The surface we are looking at is an exposed strand near the start of a bacterial glycosyltransferase sequence, together with the helix beside it and a few surrounding loops. A 90-residue minibinder covers it.

Here is the target: MSNQVAAVVVTYNRKAILCQCLAAIHGQTRRPDRIIIMDNGSADGTYEELAAQGLLTADTVFVRFPRTGAPPGPSGRA

And here is the starting binder: PSNILKIKPKKNKKTGKIIVTVEYAGKKEVKEVDPGKILVIVVDKKTKELKVVVEDLKDFDLSKYVDSDNNYVVVIFFGDGDEPIEIDID

At the outset, the binder lays its strand 6 along the target's Q4 to V10, joined by backbone hydrogen bonds. Binder L57, F60 and L62 cover the stretch from target C21 to P32, and binder D80 forms a salt bridge with target R14. Each round alters the best design so far, which we call the baseline. The structures are all modeled, so every effect on binding is a prediction, not a measurement.

## Round 1: D67N

We assess the D67N variant, and it is predicted to bind about as strongly as the baseline. Neither aspartate nor asparagine holds a lasting contact from this loop position, so the charge seems dispensable. The baseline stays.

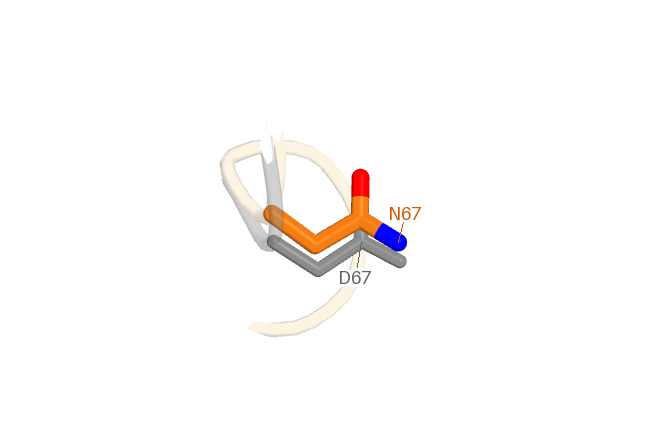
D67N with no target residue near enough to draw; in these close-ups the old side chain is gray, the new one orange and the target blue. In every panel, a dashed line is a polar contact in that particular model; the text follows the consensus of the predictions, so the two can differ.

## Round 2: F60P

Computationally, the binder carrying F60P binds less well than the baseline. The phenylalanine lies against target A24 and Q28. Proline keeps A24 and the backbone hydrogen bond to Q28 but loses the packing against Q28, and the binder settles differently. A short, rigid residue probably cannot cover what the aromatic ring covers. We keep F60.

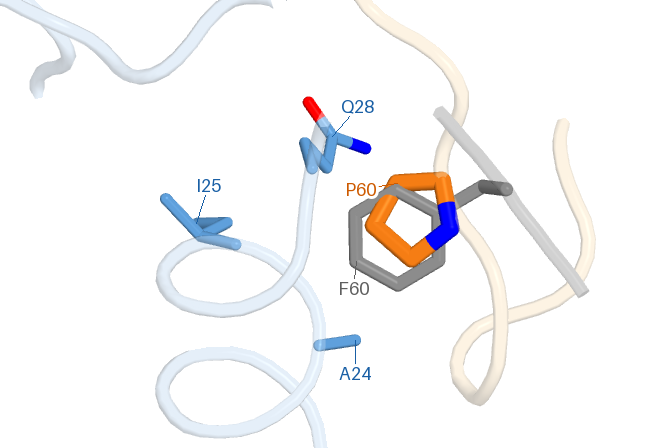
F60P beside target A24, I25 and Q28, with the old binder laid onto the new pose.

## Round 3: V42I

Here V42I lowers predicted binding. This position on binder strand 4 is out of contact with the target before and after, so the contacts offer no explanation. The extra bulk may disturb the binder's own fold. Valine stays.

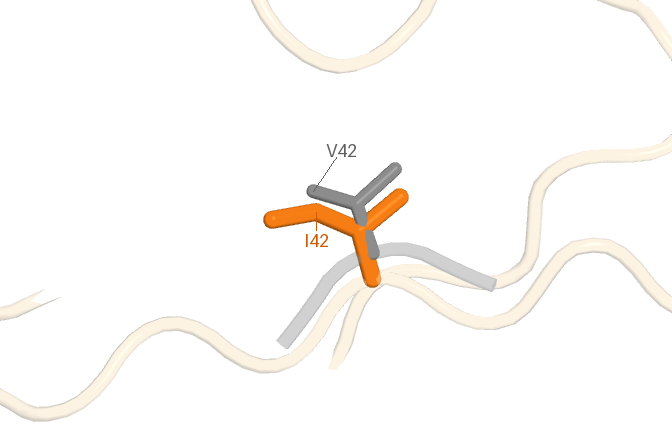
V42I, with no target residue close enough to show.

## Round 4: E49K/D59N

Introduced into this binder, E49K/D59N has essentially no effect on modeled binding. One swap reverses a charge on strand 5, the other removes one from a loop, and neither position engages the target. We carry neither forward.

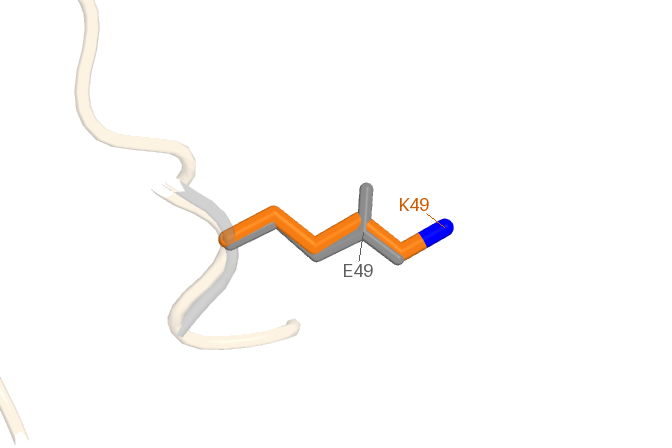
E49K, with no target residue within drawing range.

## Round 5: D59N/D88E

When D59N/D88E goes into the baseline, predicted binding is left essentially unchanged. The glutamate lengthens an acidic side chain on strand 7, but neither new residue finds a stable partner on the target, and the originals have none either. The baseline stands.

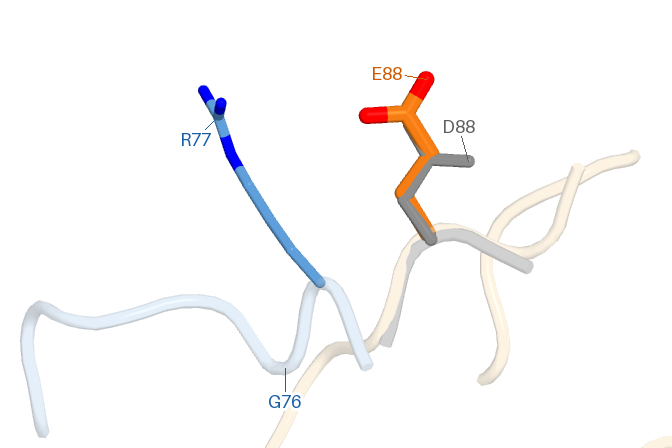
D88E with target G76 and R77.

## Round 6: I4M

The thing to know about I4M is that it leaves the predicted interaction about where it is. On binder strand 1, a flexible hydrophobic side chain replaces a branched one, and neither has a persistent hold on the target. We keep isoleucine.

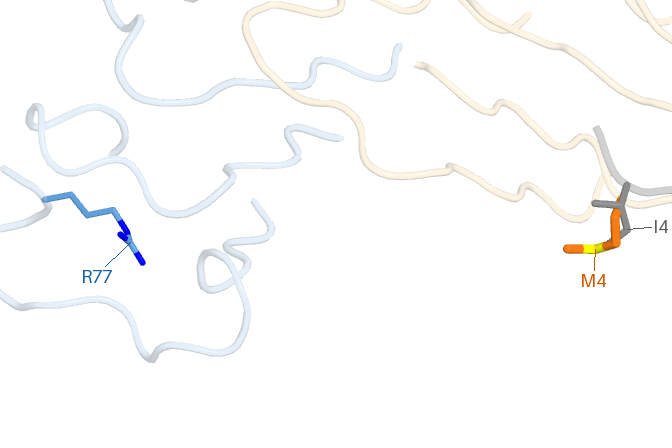
I4M with target R77.

## Round 7: D88L

Next we assess D88L, and the variant is expected to bind about as strongly as the baseline. Trading an acid for a hydrocarbon is a big chemical change, but neither residue maintains contact with the target in this pose. The swap is set aside.

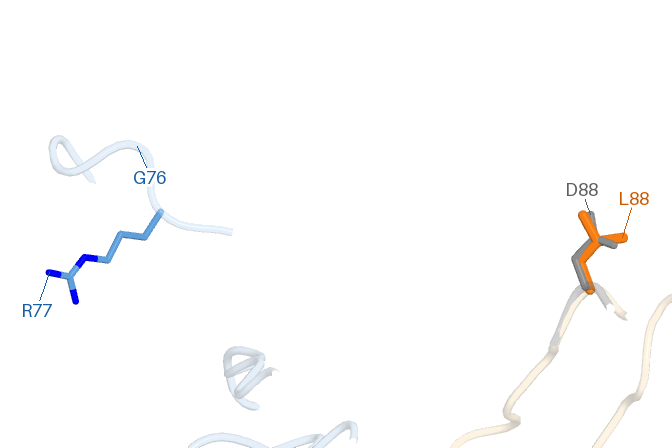
D88L with target G76 and R77.

## Round 8: D69F

In the computation, the binder carrying D69F compares favorably with the baseline. The aspartate only grazes target Q4, and the phenylalanine only grazes N3, so direct contact explains little. But the whole binder repositions. Its L62 gains target V5 and R30 while giving up packing against Q28, and its L57 gains Q20. Meanwhile binder F60 leaves A24, and binder V66 leaves R30.

The benefit plausibly comes from this new seating. D69F becomes part of the baseline.

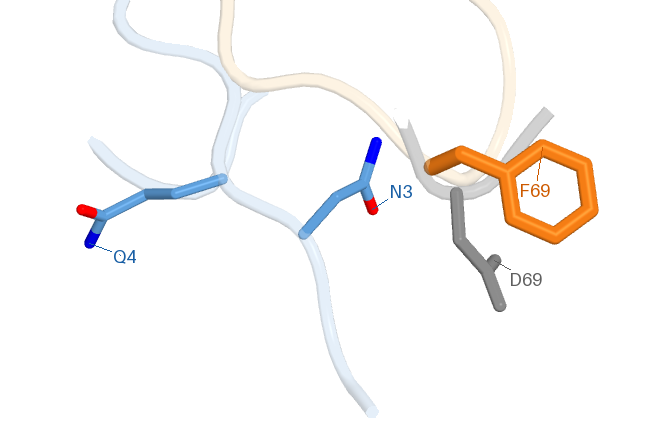
D69F beside target N3 and Q4.

## Round 9: Y72H

Here Y72H reduces predicted binding. In the current baseline, Y72 makes the backbone hydrogen bonds to target Q4 and A6 that binder V73 makes in the starting design, so the strand pairing has slid by one residue. The tyrosine also rests against target V5.

Histidine keeps only the pairing with A6, and binder L62 loses V5 and R30. The larger ring likely holds this hydrophobic cluster together and steadies the end of the strand. Y72 stays.

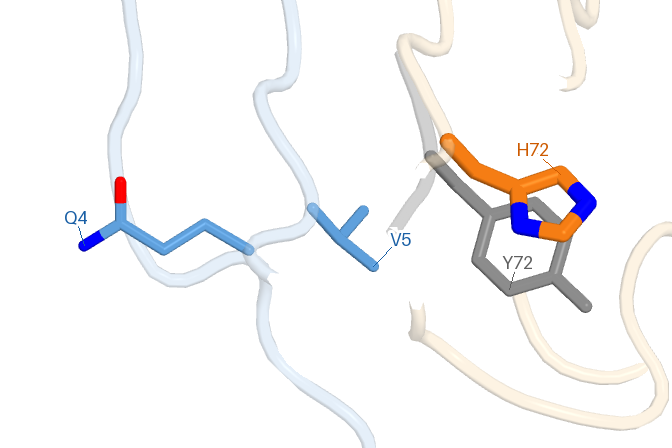
Y72H beside target Q4 and V5.

## Round 10: E83D

Placed in this binder, E83D makes no appreciable difference to predicted binding. The glutamate has no regular partner here, while the shorter aspartate forms a salt bridge with target R67. Elsewhere, binder I76 loses target I25. The changes may offset each other, or an exposed salt bridge may simply be worth little. We keep E83.

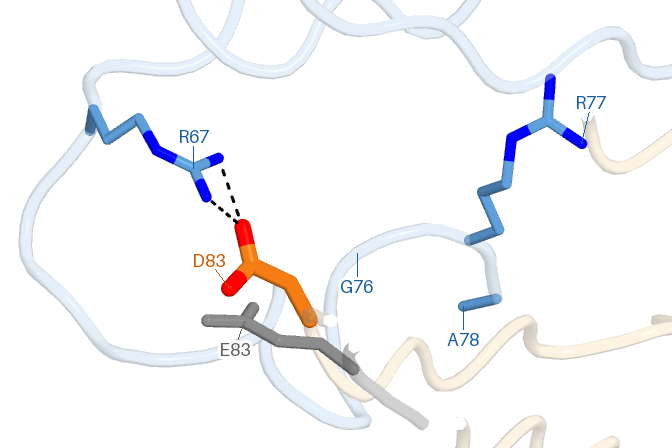
E83D with target R67, G76, R77 and A78.

## Round 11: L62Q

When L62Q is introduced into the baseline, modeled binding is greatly weakened. Leucine nestles among target V5, R30 and P32 and makes a backbone hydrogen bond to Q28. Glutamine trades all that for a hydrogen bond to the backbone of R30. Binder Y72 also loses V5, and binder I76 loses I25.

Valine, proline and the stem of an arginine offer a greasy surface, which a polar amide probably suits poorly. L62 stays.

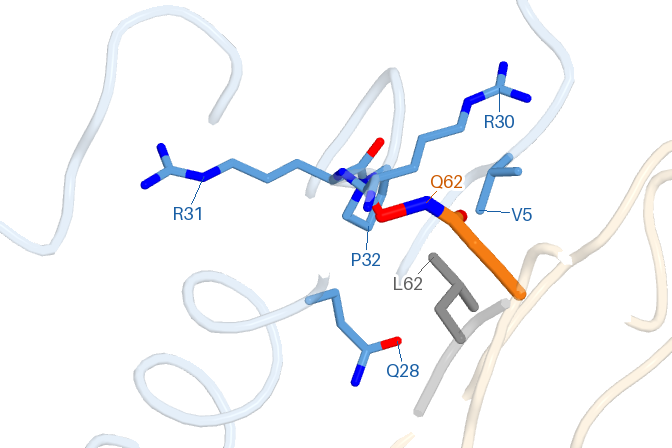
L62Q among target V5, Q28, R30, R31 and P32.

## Round 12: L39V/D88E

What matters about L39V/D88E is that it strengthens the predicted interaction. Position 39, on binder strand 4, is out of contact with either side chain. Unlike the aspartate it replaces, E88 pairs its backbone with target G76 and A78, and both leans on and forms a salt bridge with target R77. Binder D82 gains a salt bridge to R67, while binder L62 loses V5.

It is tempting to credit the glutamate's longer reach. But D88E brings no gain in round 5, with a different partner and baseline, and neither swap is tried alone. Both go forward together.

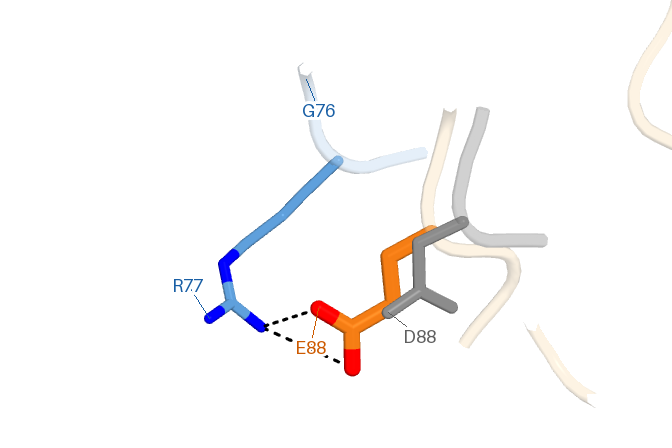
D88E beside target G76 and R77.

## Round 13: E83I

We assess E83I, and this variant is predicted to bind less strongly than the baseline. By now, E83 touches and hydrogen bonds to target T68. Isoleucine instead settles against target V10, M38, N40, F65 and P71.

That sounds like attractive hydrophobic contact, yet binder D67, N70 and N71 lose their hydrogen bonds to target N3 and Q4. Reaching the new patch may pull the other end of the interface loose. We keep the glutamate.

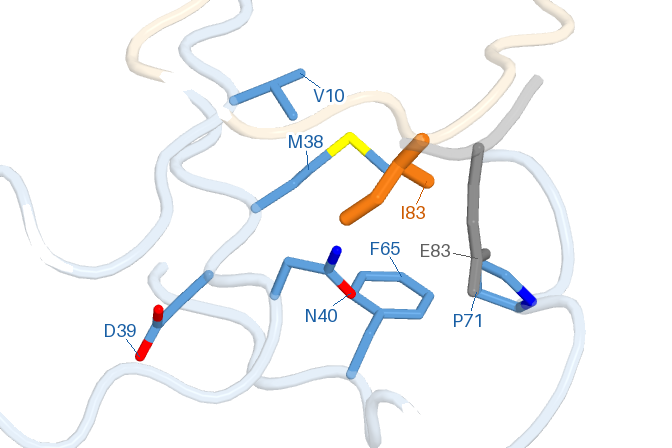
E83I with target V10, M38, D39, N40, F65 and P71, the old binder laid onto the new pose.

## Round 14: P1M/F69D

Computationally, the binder carrying P1M/F69D binds far less well than the baseline. The binder's first residue stays clear of the target either way. At position 69, light contact with target N3 gives way to aspartate lying against the target's M1.

The binder moves, regaining target A24 through L57 and F60, but losing the contacts of L62 with R30, V66 with V5 and D67 with N3. This round cannot divide the loss between the swaps, and neither is kept.

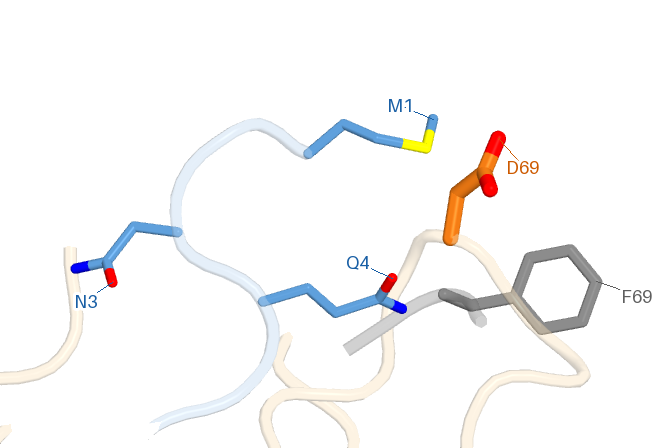
F69D with target M1, N3 and Q4.

## Round 15: F69D

Here F69D, on its own, lowers predicted binding. The aspartate touches target S2 and pairs its backbone with N3, more direct contact than phenylalanine makes. Yet the binder slips back toward its starting contacts, with F60 on target A24, V66 on R30 and Y72 on Q4.

This supports the inference that F69 acts through the overall pose. The loss is smaller than in round 14, so P1M may add harm there, though its contacts do not say how. F69 stays.

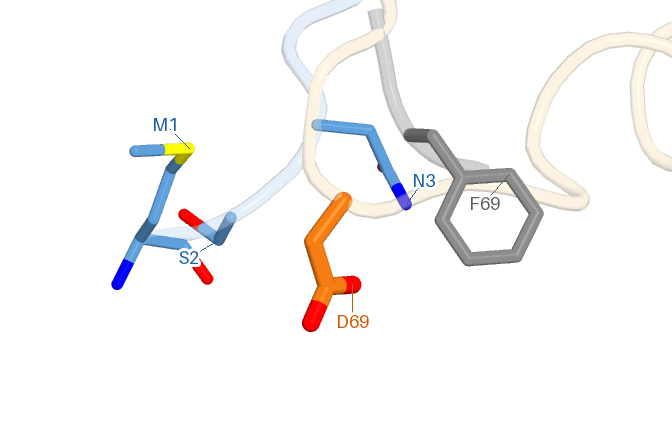
F69D with target M1, S2 and N3.

## Round 16: G81L

Introduced into this binder, G81L improves predicted binding. Glycine makes no lasting contact, and leucine just brushes target V10. Nearby, binder I85 gains target F65, while binder F77 and F78 lose V10 and V9, respectively.

Replacing glycine may stiffen the loop and help place strand 7, though these mixed changes do not settle the cause. G81L joins the baseline.

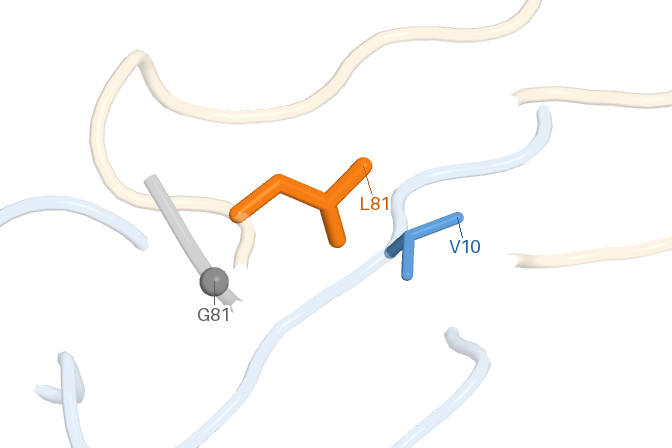
G81L beside target V10.

## Round 17: F60H

When F60H enters the baseline, predicted binding is sharply weakened. Phenylalanine lies against target Q28 and makes a backbone hydrogen bond to it, whereas histidine only skims that residue. Farther away, binder D67 and N70 lose their bonds to target N3, and binder D80 loses its packing against R14.

Taken with the proline result, this suggests the site favors a large nonpolar ring. We keep F60.

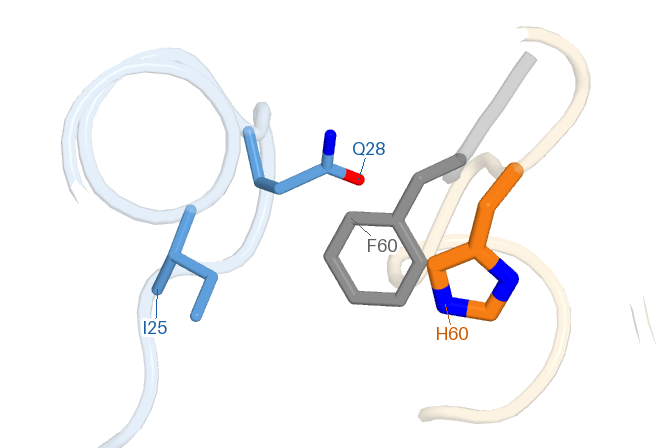
F60H beside target I25 and Q28.

## Round 18: N70L

The point about N70L is that it greatly weakens the modeled interaction. Asparagine makes a backbone hydrogen bond to target N3, while leucine merely grazes Q4. The binder reseats, gaining some hydrophobic contacts, but its L57 comes off target Q20 and C21 and its V66 comes off V5.

Asparagine readily adopts turn conformations that are costly for leucine, so the loop's shape may be at stake. N70 stays.

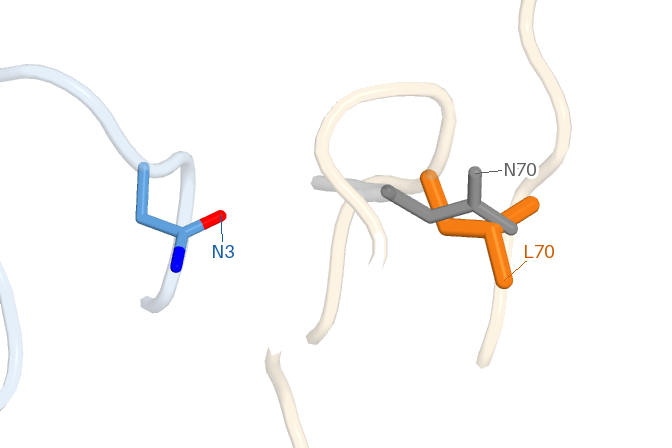
N70L beside target N3.

## Round 19: N71P/V73Y

We assess N71P/V73Y, and the variant is predicted to bind far less strongly than the baseline. N71 rests against target Q4 and hydrogen bonds to its backbone. Proline, which has no hydrogen bond donor, only brushes N3 and Q4. At position 73, valine lightly touches target A6 and V8, and tyrosine lightly touches Q4 and A6.

Binder D67 and N70 also lose their bonds to N3. Either the rigid proline or the bulky tyrosine could distort the entry to strand 6, and we cannot separate them. Neither is kept.

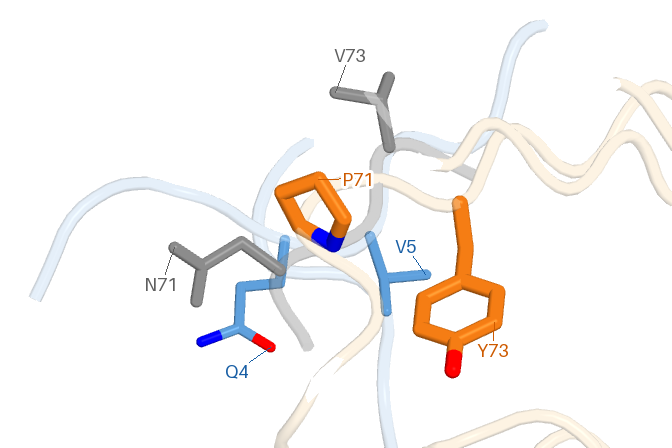
N71P/V73Y with target Q4 and V5, the old binder laid onto the new pose.

## What this target wants

The best design is the baseline from round 16, carrying L39V/D69F/G81L/D88E. It is predicted to bind far better than the starting design, and its modeled interface is confident.

Here is its sequence: PSNILKIKPKKNKKTGKIIVTVEYAGKKEVKEVDPGKIVVIVVDKKTKELKVVVEDLKDFDLSKYVDSFNNYVVVIFFGDLDEPIEIEID

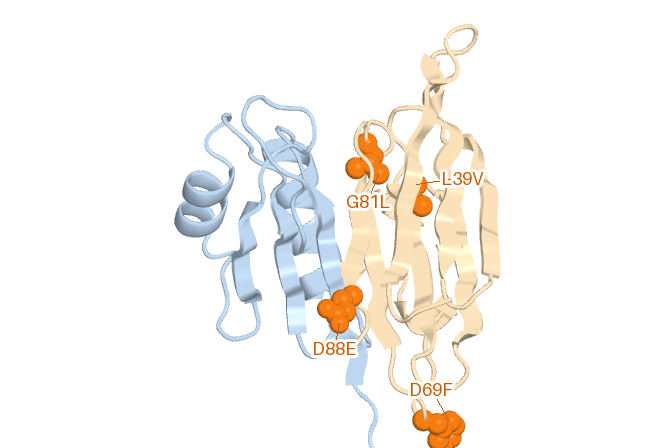
The final complex, with the target pale blue, the binder pale orange and the side chains that differ from the start as orange spheres.

The predictions favor a binder that pairs with the target's exposed strand, with binder Y72, V74 and I76 bonding backbone to backbone along target Q4 to V10. Hydrophobic side chains flank that pairing. Binder L57, I76 and F78 cover the helix around target C21, and binder I85 and I87 cover target V10, F65 and M38. At the edge, binder D80 meets target R14, and binder D82 and E83 meet R67. Most of these roles are read from the structure without being tested by swaps.

Among the tested positions, the predictions favor a large nonpolar ring at binder 60 against target Q28, leucine at 62 against P32, and tyrosine at 72 against V5. They favor asparagine at 70, the original N71 and V73 as a pair, and an acid over isoleucine at 83. F69 and L81 appear to help indirectly. V39 and E88 are supported only together, and the contacts of E88 do not persist in the final model.

The things to avoid are smaller or more polar residues at binder 60, 62 and 72, aspartate at 69, isoleucine at 42, and swaps that loosen the loop's hold on target N3 and Q4. In these predictions, a new local contact is worth little if the rest of the binder loses its seating.